# What Makes a Better Binder for Peptidyl-tRNA Hydrolase?

Target: peptidyl-tRNA hydrolase from unclassified Nitrososphaerota.

Target sequence: MYSLLKKRRARKAGGQGGEGPAGEGSAHDTVKQGRAGFCPKCYTDVELAHGPGGEGDTGHCPKCDTDIADLPRGTPVKQAIVVRTDLEMGKGKIAAQVGHACVMGAMRVREARPEWFEAWRPSQAKVVLRAGGLEEIEGIRRAAAEAGAPWDMVSDAGLTQLEPGTVTCIAVGPAPDELVDRVTGGLRLL

Starting binder sequence, the first parent: WEDIFNIATFLLEAILDLAEKEGLNPGDASRGFDAMMSQFDDEDFEELIEEFDEGNLEDFAREAFEYALDEMRERLRRRRRRRQ

Folding the sequences together gives this model.
């Protein structure tokens, strides 16, 4: 059983900076501004950017009139991934399942809410949380559906020690922080 | 563990991109990725984190992709063993 990394361990890769993000397509509408953020109540895209550009907004959401003058600059979005701990998956398998959940969830959001996806993509901020079993995962799914948060569930194909179709984790988001927290805020970090 | 999850996401994206470009089945590519990740122990993850922080991401992604391809080729080899 040989890891590519164990064979490559003798190689002293000179710490080359390679952090450049891959091409960012631009499928945004005429509105080229996503710096202001999202209303914490209705999640409408709002402009809170500097100065007069936001003069017409007066610090309130145009859809629900929520006070948004204090929203932080930028668009705070994150993804939550909730992993079952009752399956006793090893660290590597957990990492693989989280990777699947992140990609699947991000792709779903890219189709449904491209503005959330684009706001999330530079940082790819994520939190990984635990759930004690399938019932908690289903509860999170229902809460996400009720709150209008995008979600995606990952099932193992059954080629490992798990039964085919075993749900291992659920992704919530990428979505505005407050929406993700509404669904997953009570859970502990993995 | 956040670093480990970032690495896993990066590798999976790279592997799936290359599989699509090569016309390979994404499920098989995902399976190779899962097998690779499941082989790593804590020492391997510490090394991965160190390389990830140093920005060796492209070399690392290329090695991971070739590992996944080897896993897929080994599976094909097993299928052909009953007939050549």
């Amino acid at each position: 059983m040989y890891s590519l990394l164990k064979k490559r361990r003798a190689r002293k890769a000179g710490g080359q900076g390679g952090e450049g993000p891959a091409g960012e397509g631009s499928a945004h509408d005429t509105v080229k501004q996503g710096r202001a953020g999202f209303c914490p109540k209705c999640y409408t895209d709002v402009e809170l950017a500097h100065g007069p550009g936001g003069e017409g907004d007066t610090g309130h959401c145009p859809k629900c009139d929520t006070d948004i003058a204090d929203l932080p600059r930028g668009t705070p979005v994150k993804q939550a991934i909730v992993v079952r701990t009752d399956l006793e998956m090893g660290k590597g398998k957990i990492a693989a399942q989280v990777g699947h959940a992140c990609v699947m969830g991000a792709m779903r959001v890219r189709e449904a809410r491209p503005e959330w996806f684009e706001a999330w993509r530079p940082s790819q901020a994520k939190v990984v949380l635990r759930a004690g079993g399938l019932e908690e995962i289903e509860g999170i799914r229902r809460a996400a559906a009720e709150a209008g948060a995008p979600w995606d569930m990952v099932s193992d194909a059954g080629l490992t020690q798990l039964e085919p179709g075993t749900v291992t984790c659920i992704a919530v988001g990428p979505a505005p922080d407050e929406l993700v927290d509404r669904v997953t805020g009570g859970l502990r970090l993995l | 563990w956040e670093d480990i999850f970032n690495i896993a996401t990066f590798l999976l994206e790279a592997i799936l991109d290359l599989a699509e470009k090569e016309g390979l089945n994404p499920g098989d590519a995902s399976r190779g990725f899962d097998a690779m990740m499941s082989q790593f122990d804590d020492e391997d993850f510490e090394e991965l984190i160190e390389e990830f922080d140093e920005g060796n991401l492209e070399d690392f992604a290329r090695e991971a992709f070739e590992y996944a391809l080897d896993e897929m080729r080994e599976r094909l080899r097993r299928r052909r063993r009953r007939r050549q």

Structures and effects on binding alike are computed, not measured: each call rests on how a structure prediction model scored the interface.

## 1. T9G + Q39W + E47Q

Q: Is T9G + Q39W + E47Q predicted to be a gain-of-affinity variant?

A: No, it is predicted to reduce affinity, so the parent stays. In the parent, T9 on binder helix 1 packs against target C102; G9 has no side chain and only grazes target Q124. On helix 3, E47 forms a salt bridge with target R9, while the uncharged Q47 packs on target L4 instead. W39, on helix 2, finds no steady partner. The lost charge pairing may contribute, but the binder also shifts, and the three mutations cannot be separated.

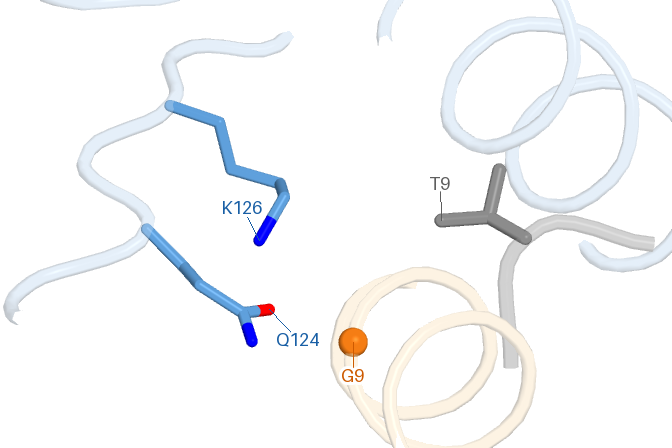
Close-up of T9G near target Q124 and K126, with the old side chain gray, the new one orange, the target's residues blue, and the old binder laid onto the new pose. Dashes in these pictures mark polar contacts in a single prediction; a bond that most other predictions lack is treated as absent in the text.

## 2. N56D + E63Q + M72L

Q: Label the N56D + E63Q + M72L variant as gain, loss or neutral with respect to predicted binding.

A: Loss, and a large one by prediction; the parent is kept. All three residues lie on binder helix 4, but only E63 has a steady contact in the parent, a salt bridge with target R8. Glutamine is similar in size but carries no charge, so losing that attraction is a plausible part of the drop. The model cannot place this variant reliably, so its new contacts cannot be read, and N56D and M72L may matter too.

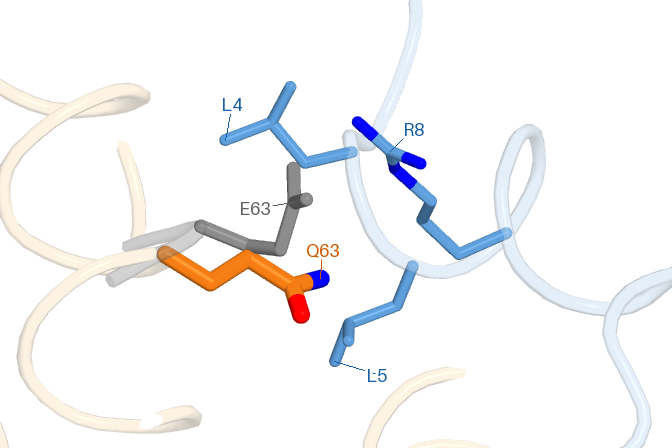
Close-up of E63Q with target L4, L5 and R8, the variant laid onto the parent's pose.

## 3. S30D + F33A + F40M

Q: Suppose S30D + F33A + F40M were present. Would this binder be expected to become a poorer binder of the target?

A: Yes, a much poorer one by prediction, and the parent remains. F33, on helix 2, packs against target A96, and F40, in the loop after that helix, packs against target S3 and L5. S30 has only a slight contact with target H100. Alanine is far smaller than phenylalanine, so F33A probably gives up nonpolar contact. The placement is too uncertain to show what replaces it, or to divide the loss among the mutations.

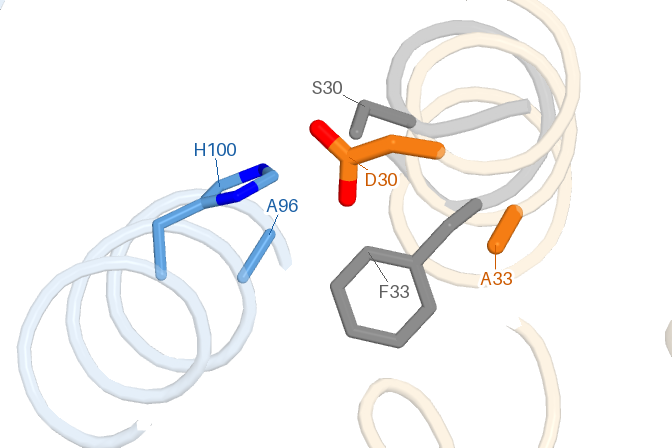
Close-up of S30D and F33A with target A96 and H100, the variant laid onto the parent's pose.

## 4. F5Y + L16Y + F33V

Q: Compare the F5Y + L16Y + F33V variant with the parent: which is predicted to bind the target more tightly?

A: The parent does, by prediction, and it stays in place. F5, on helix 1, sits among target I94, A95, V98 and V128, a thoroughly nonpolar setting. Tyrosine keeps the ring but adds a polar hydroxyl, which may suit that setting less well. L16 only brushes target V103, and F33 packs on target A96. With no trustworthy pose for the variant, the share owed to each mutation stays open.

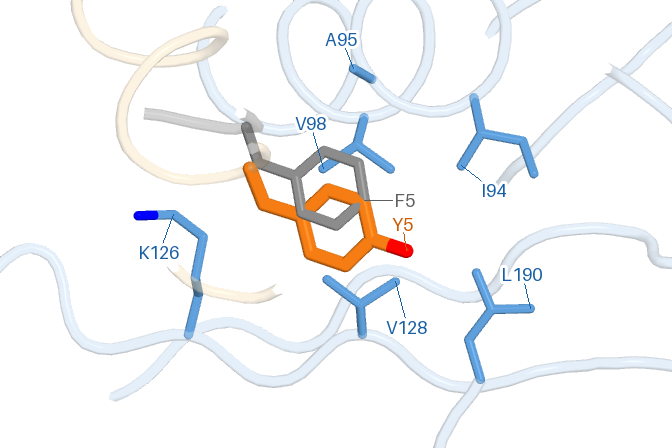
Close-up of F5Y with target I94, A95, V98, K126, V128 and L190.

## 5. T9I + E13L

Q: Is the T9I + E13L variant a stronger binder, according to the prediction?

A: No, it is predicted to bind about as well, and the parent is not replaced. Both positions are on helix 1. T9 packs on target C102; I9 keeps that contact and adds target K126. E13 makes only slight contact with target V103 and Q124, whereas L13 packs properly on V103. Leucine is the more natural neighbor for a valine, yet the fuller contacts bring no predicted gain, and nothing in them explains why.

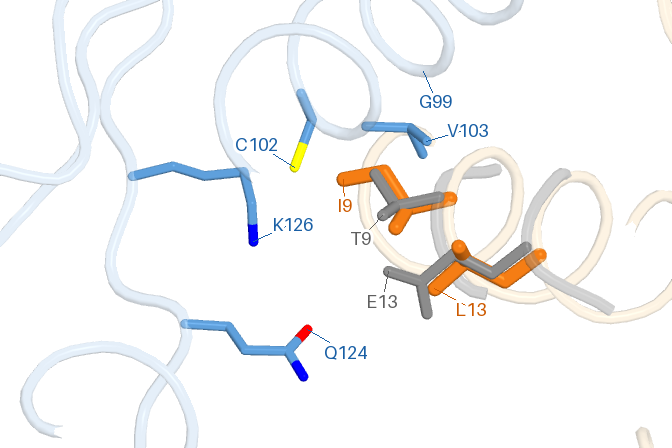
Close-up of T9I and E13L with target G99, C102, V103, Q124 and K126.

## 6. E51R + F60W

Q: Should I expect E51R + F60W to leave predicted binding to the target intact, or change it?

A: Leave it intact, as far as the prediction shows; the parent carries on. E51, on helix 3, touches nothing steadily, and neither does R51. F60, on helix 4, packs on target L5, while W60 loses that contact as the binder shifts. Perhaps tryptophan's greater bulk fits less easily here, but the contacts do not show how the predicted affinity survives the loss.

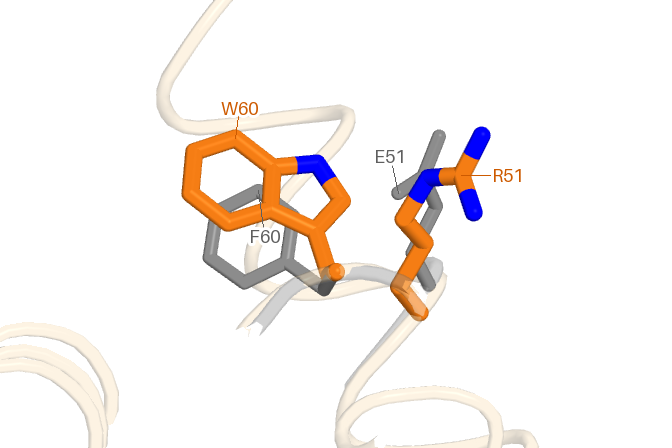
Close-up of F60W and E51R, the old binder laid onto the new pose, with no target residue close enough to be drawn.

## 7. T9I + F33H + D53R

Q: Is T9I + F33H + D53R predicted to be a gain-of-affinity variant?

A: Yes, affinity is predicted to improve, and all three mutations pass into the new parent. I9 again packs on target C102 and K126. On helix 2, H33 keeps the contact that F33 had with target A96 and adds a hydrogen bond to target H100. The binder shifts slightly in character too: the backbone of S30 now hydrogen-bonds to H100, and D34 packs on A96. Histidine is both aromatic and polar, which may let it serve both neighbors. D53R, on helix 3, touches nothing steadily, and the gain cannot be assigned to one mutation.

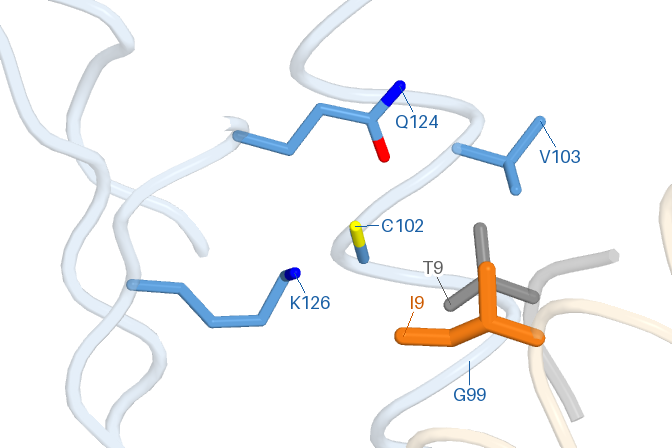
Close-up of T9I with target G99, C102, V103, Q124 and K126.

## 8. S30M + R79A

Q: Label the S30M + R79A variant as gain, loss or neutral with respect to predicted binding.

A: Neutral by prediction, so the parent stays. On helix 2, the backbone of residue 30 keeps its hydrogen bond to target H100, and the longer methionine side chain now packs on target H100 and M104. R79, on helix 4, has no steady contact before or after its change to alanine. The pose shifts as well. The added nonpolar contact looks favorable, but the contacts do not explain why it earns no predicted gain.

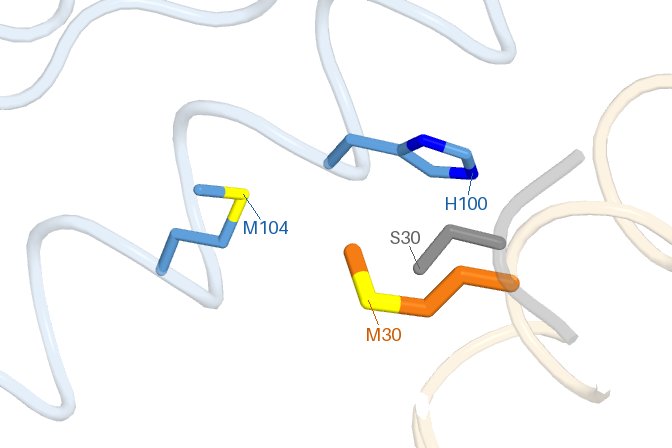
Close-up of S30M with target H100 and M104, the old binder laid onto the new pose.

## 9. I4R + F10N + R79A

Q: Suppose I4R + F10N + R79A were present. Would this binder be expected to become a poorer binder of the target?

A: Yes, a poorer one by prediction, and the parent holds its place. I4, on helix 1, packs on target K91. Arginine puts a second positive charge close to that lysine, so repulsion is a likely contributor. F10 and R79 have no steady contacts before or after mutation. The binder also shifts: F5 loses target I94, D34 loses target A96, and F45 trades target K91 for A95.

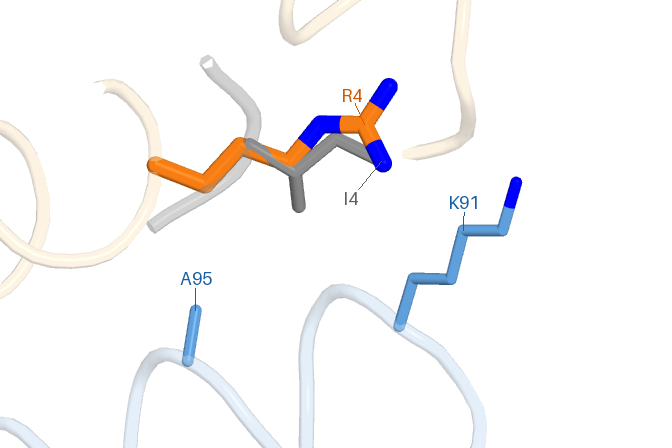
Close-up of I4R with target K91 and A95.

## 10. E13L + S30M + R75A

Q: Compare the E13L + S30M + R75A variant with the parent: which is predicted to bind the target more tightly?

A: The E13L + S30M + R75A variant, by prediction, and its three mutations join the parent. L13 packs on target V103, which E13 barely reaches. M30 packs on target H100 and M104 while its backbone keeps the hydrogen bond to H100. R75A, on helix 4, changes no steady contact. More nonpolar surface against V103 and M104 plausibly helps, but the mutations arrive together, so none can claim the gain alone.

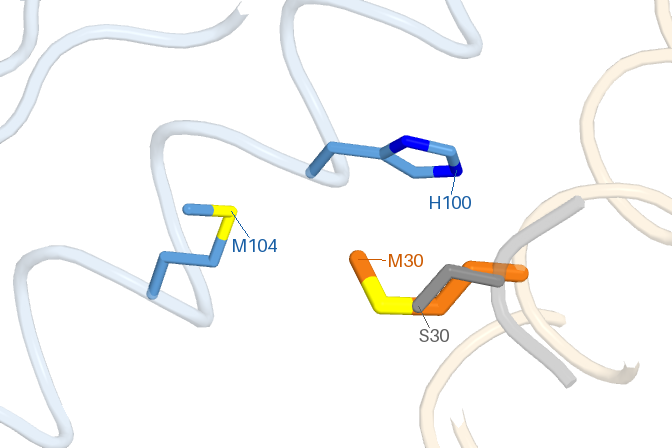
Close-up of S30M with target H100 and M104.

## 11. H33M + D42W + L48V

Q: Is the H33M + D42W + L48V variant a stronger binder, according to the prediction?

A: No, it is predicted to be a much weaker binder, and the parent stays. H33 packs on target A96 and hydrogen-bonds to target H100; M33 keeps neither contact. On helix 3, D42 gives up its salt bridge with target K91, though W42 still packs there, and V48 loses the contact L48 has with target L5. Methionine cannot replace histidine's polar ring, a likely part of the loss. New contacts elsewhere, including a salt bridge from E63 to target R11, do not make up for it.

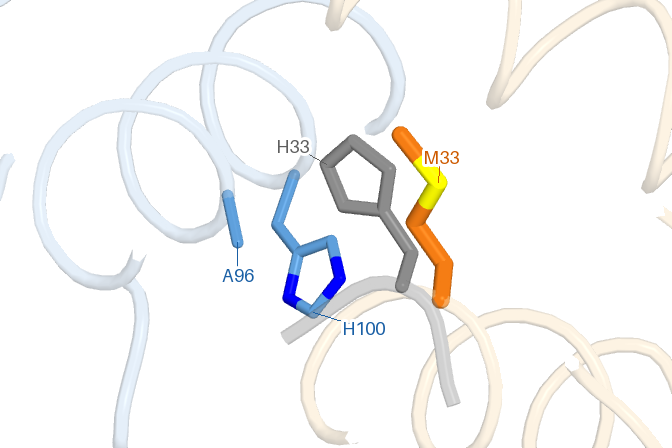
Close-up of H33M with target A96 and H100.

## 12. M30I + L48Y

Q: Should I expect M30I + L48Y to leave predicted binding to the target intact, or change it?

A: Change it, for the worse by prediction; the parent is retained. I30 still packs on target H100 but loses target M104 and the backbone hydrogen bond to H100. Y48 loses the contact L48 makes with target L5. The pose shifts, and E47 and F60 let go of L5 as well, while D34 leaves target A96. Isoleucine's shorter reach may explain the loss of M104, but the two mutations are not separated.

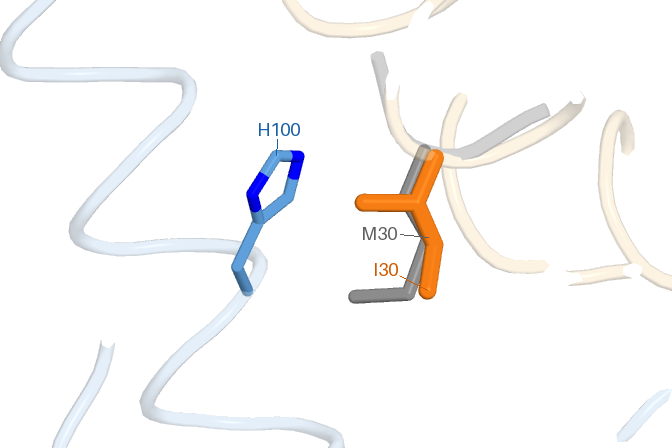
Close-up of M30I with target H100, the old binder laid onto the new pose.

## 13. Q39S + E63D

Q: Is Q39S + E63D predicted to be a gain-of-affinity variant?

A: No, affinity is predicted to be essentially unchanged, and the parent remains. Residue 39 has no steady contact as glutamine or serine. On helix 4, E63 packs on target L4 in this parent, while D63 only grazes target L4 and K7. Aspartate keeps the negative charge but is shorter, which fits the weaker contact. M37, on helix 2, picks up target G92, though whether this offsets the change is unclear.

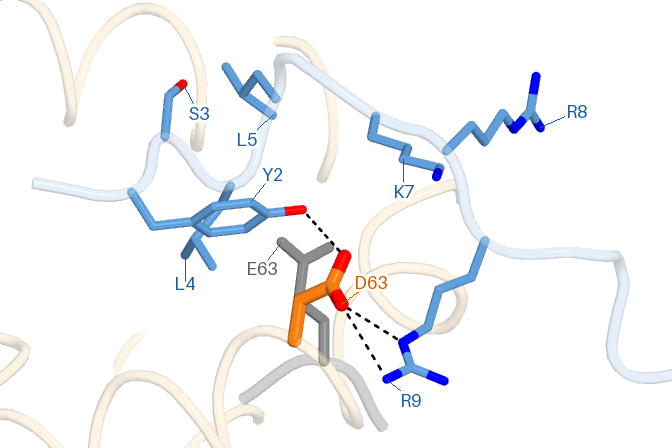
Close-up of E63D with target Y2, S3, L4, L5, K7, R8 and R9.

## 14. P26Q + S38V

Q: Label the P26Q + S38V variant as gain, loss or neutral with respect to predicted binding.

A: Gain, by prediction, and both mutations enter the parent. They sit on helix 2. S38 packs on target T160; V38 keeps that contact and adds target K93. Valine's larger nonpolar side chain offers more surface for packing, a reasonable partial explanation. M37 also gains contact with target G92. Residue 26 touches nothing steadily before or after, but no variant tests S38V alone.

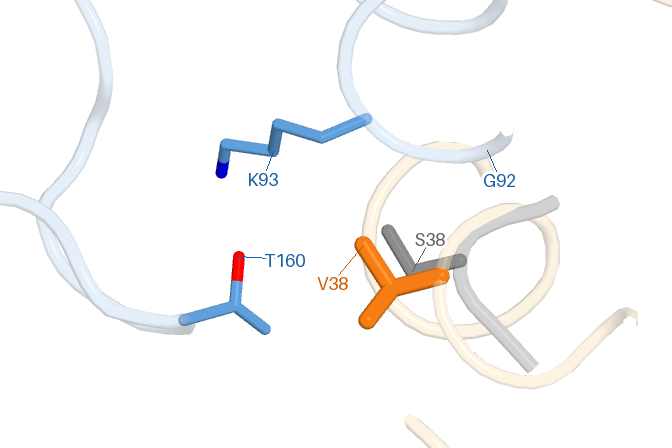
Close-up of S38V with target G92, K93 and T160.

## 15. M37Y + Q39M + E51Y

Q: Suppose M37Y + Q39M + E51Y were present. Would this binder be expected to become a poorer binder of the target?

A: Yes, a much poorer one by prediction, so the parent stays. Y37 keeps M37's contacts with target G92 and A96 and even adds A95. Around it, though, the pose shifts: D34 loses its hydrogen bond to target T160, and V38 loses its packing there. Tyrosine's bulk may be what disturbs this spot. Q39M and E51Y give up only slight contacts, with target M1 and R8, but their part is not excluded.

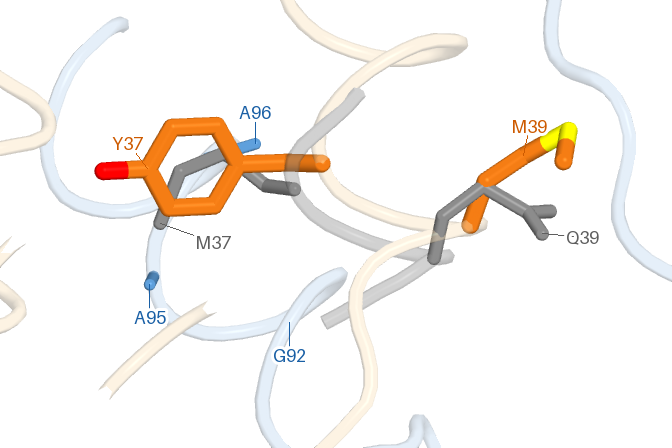
Close-up of M37Y and Q39M with target G92, A95 and A96.

## 16. I4R + M37V

Q: Compare the I4R + M37V variant with the parent: which is predicted to bind the target more tightly?

A: The parent does, by a wide predicted margin, and it is kept. I4 packs on target K91, and M37 packs on target G92 and A96. Arginine brings a positive charge toward a positive lysine, a likely handicap. Valine is also shorter than methionine, but with no dependable pose, the contacts cannot show which mutation costs more.

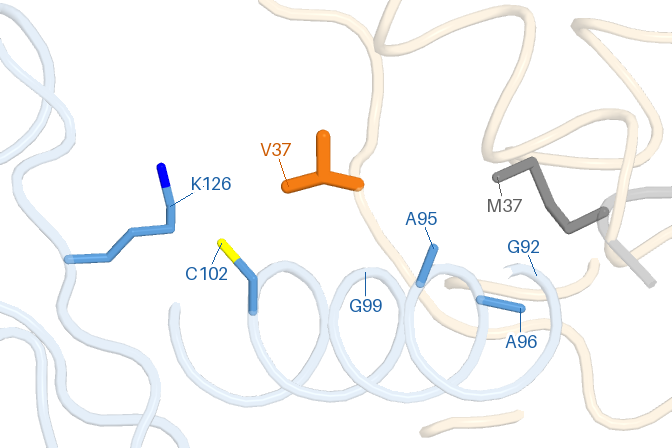
Close-up of M37V with target G92, A95, A96, G99, C102 and K126, the variant laid onto the parent's pose.

## 17. I4R + A14L + R31E

Q: Is the I4R + A14L + R31E variant a stronger binder, according to the prediction?

A: No, it is predicted to be a much weaker binder, and the parent is unchanged. I4 packs on target K91, so arginine again risks like-charge repulsion. On helix 2, R31 packs on target A157 and L159, and glutamate is both shorter and opposite in charge. A14, on helix 1, has no steady contact. The variant has no reliable pose, leaving the three contributions tangled.

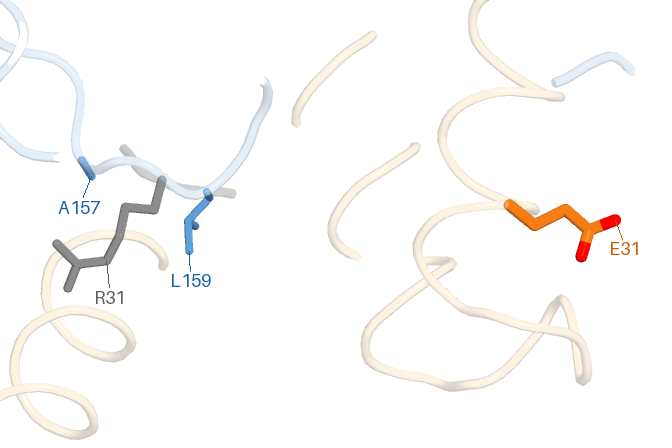
Close-up of R31E with target A157 and L159, the variant laid onto the parent's pose.

## The final design and its lessons

Q: Which design is the overall best?

A: The parent left after the last trial, carrying T9I, E13L, P26Q, S30M, F33H, S38V, D53R and R75A. It is predicted to bind far better than the starting design, with a confidently modelled interface.

Final binder sequence: WEDIFNIAIFLLLAILDLAEKEGLNQGDAMRGHDAMMVQFDDEDFEELIEEFREGNLEDFAREAFEYALDEMREALRRRRRRRQ

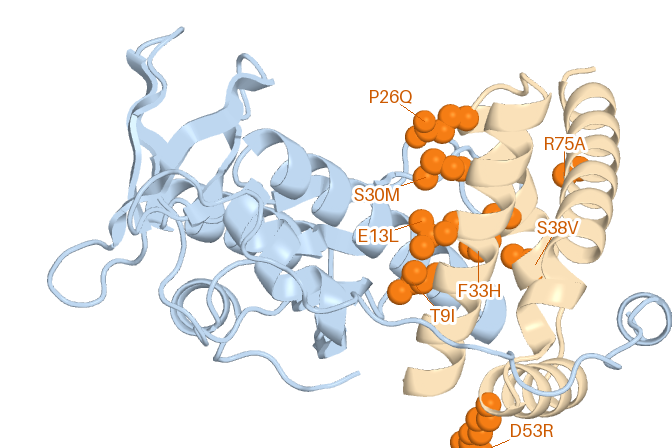
The whole final complex, with the target pale blue, the binder pale orange, and the side chains that differ from the start shown as orange spheres.

Q: What does this target want from a binder?

A: The predictions favor a nonpolar face on helix 1. I4, F5, A8, I9, L12 and L13 meet target K91, I94, A95, V98, V128, C102, K126, H100 and V103. Position 4 favors a nonpolar side chain: all three variants with I4R lose, always in company. F5 looks best left as phenylalanine, though F5Y is tested only alongside other mutations.

Helix 2 favors a mix. H33 pairs packing on target A96 with a hydrogen bond to H100, and the variants with alanine, valine or methionine there all lose. M30 reaches H100 and M104; S30M is neutral in one setting and part of a gain in another. M37 and V38 favor nonpolar side chains of fitting size, since variants with tyrosine or valine at 37 lose. D34 pairs with target K93, and R31 packs on A157 and L159.

Acidic residues suit the target's positive patches, as D42 does beside K91. At position 63, aspartate is tolerated, whereas the variant with glutamine loses heavily, a hint that charge matters there. Near target L5, variants that change L48 lose, yet the one with F60W holds steady.

What to avoid, on these predictions, is positive charge beside K91, polar or undersized replacements in the nonpolar face, and bulk at position 37. Most mutations are tested in groups, so these are leanings rather than rules, and real binding remains unknown.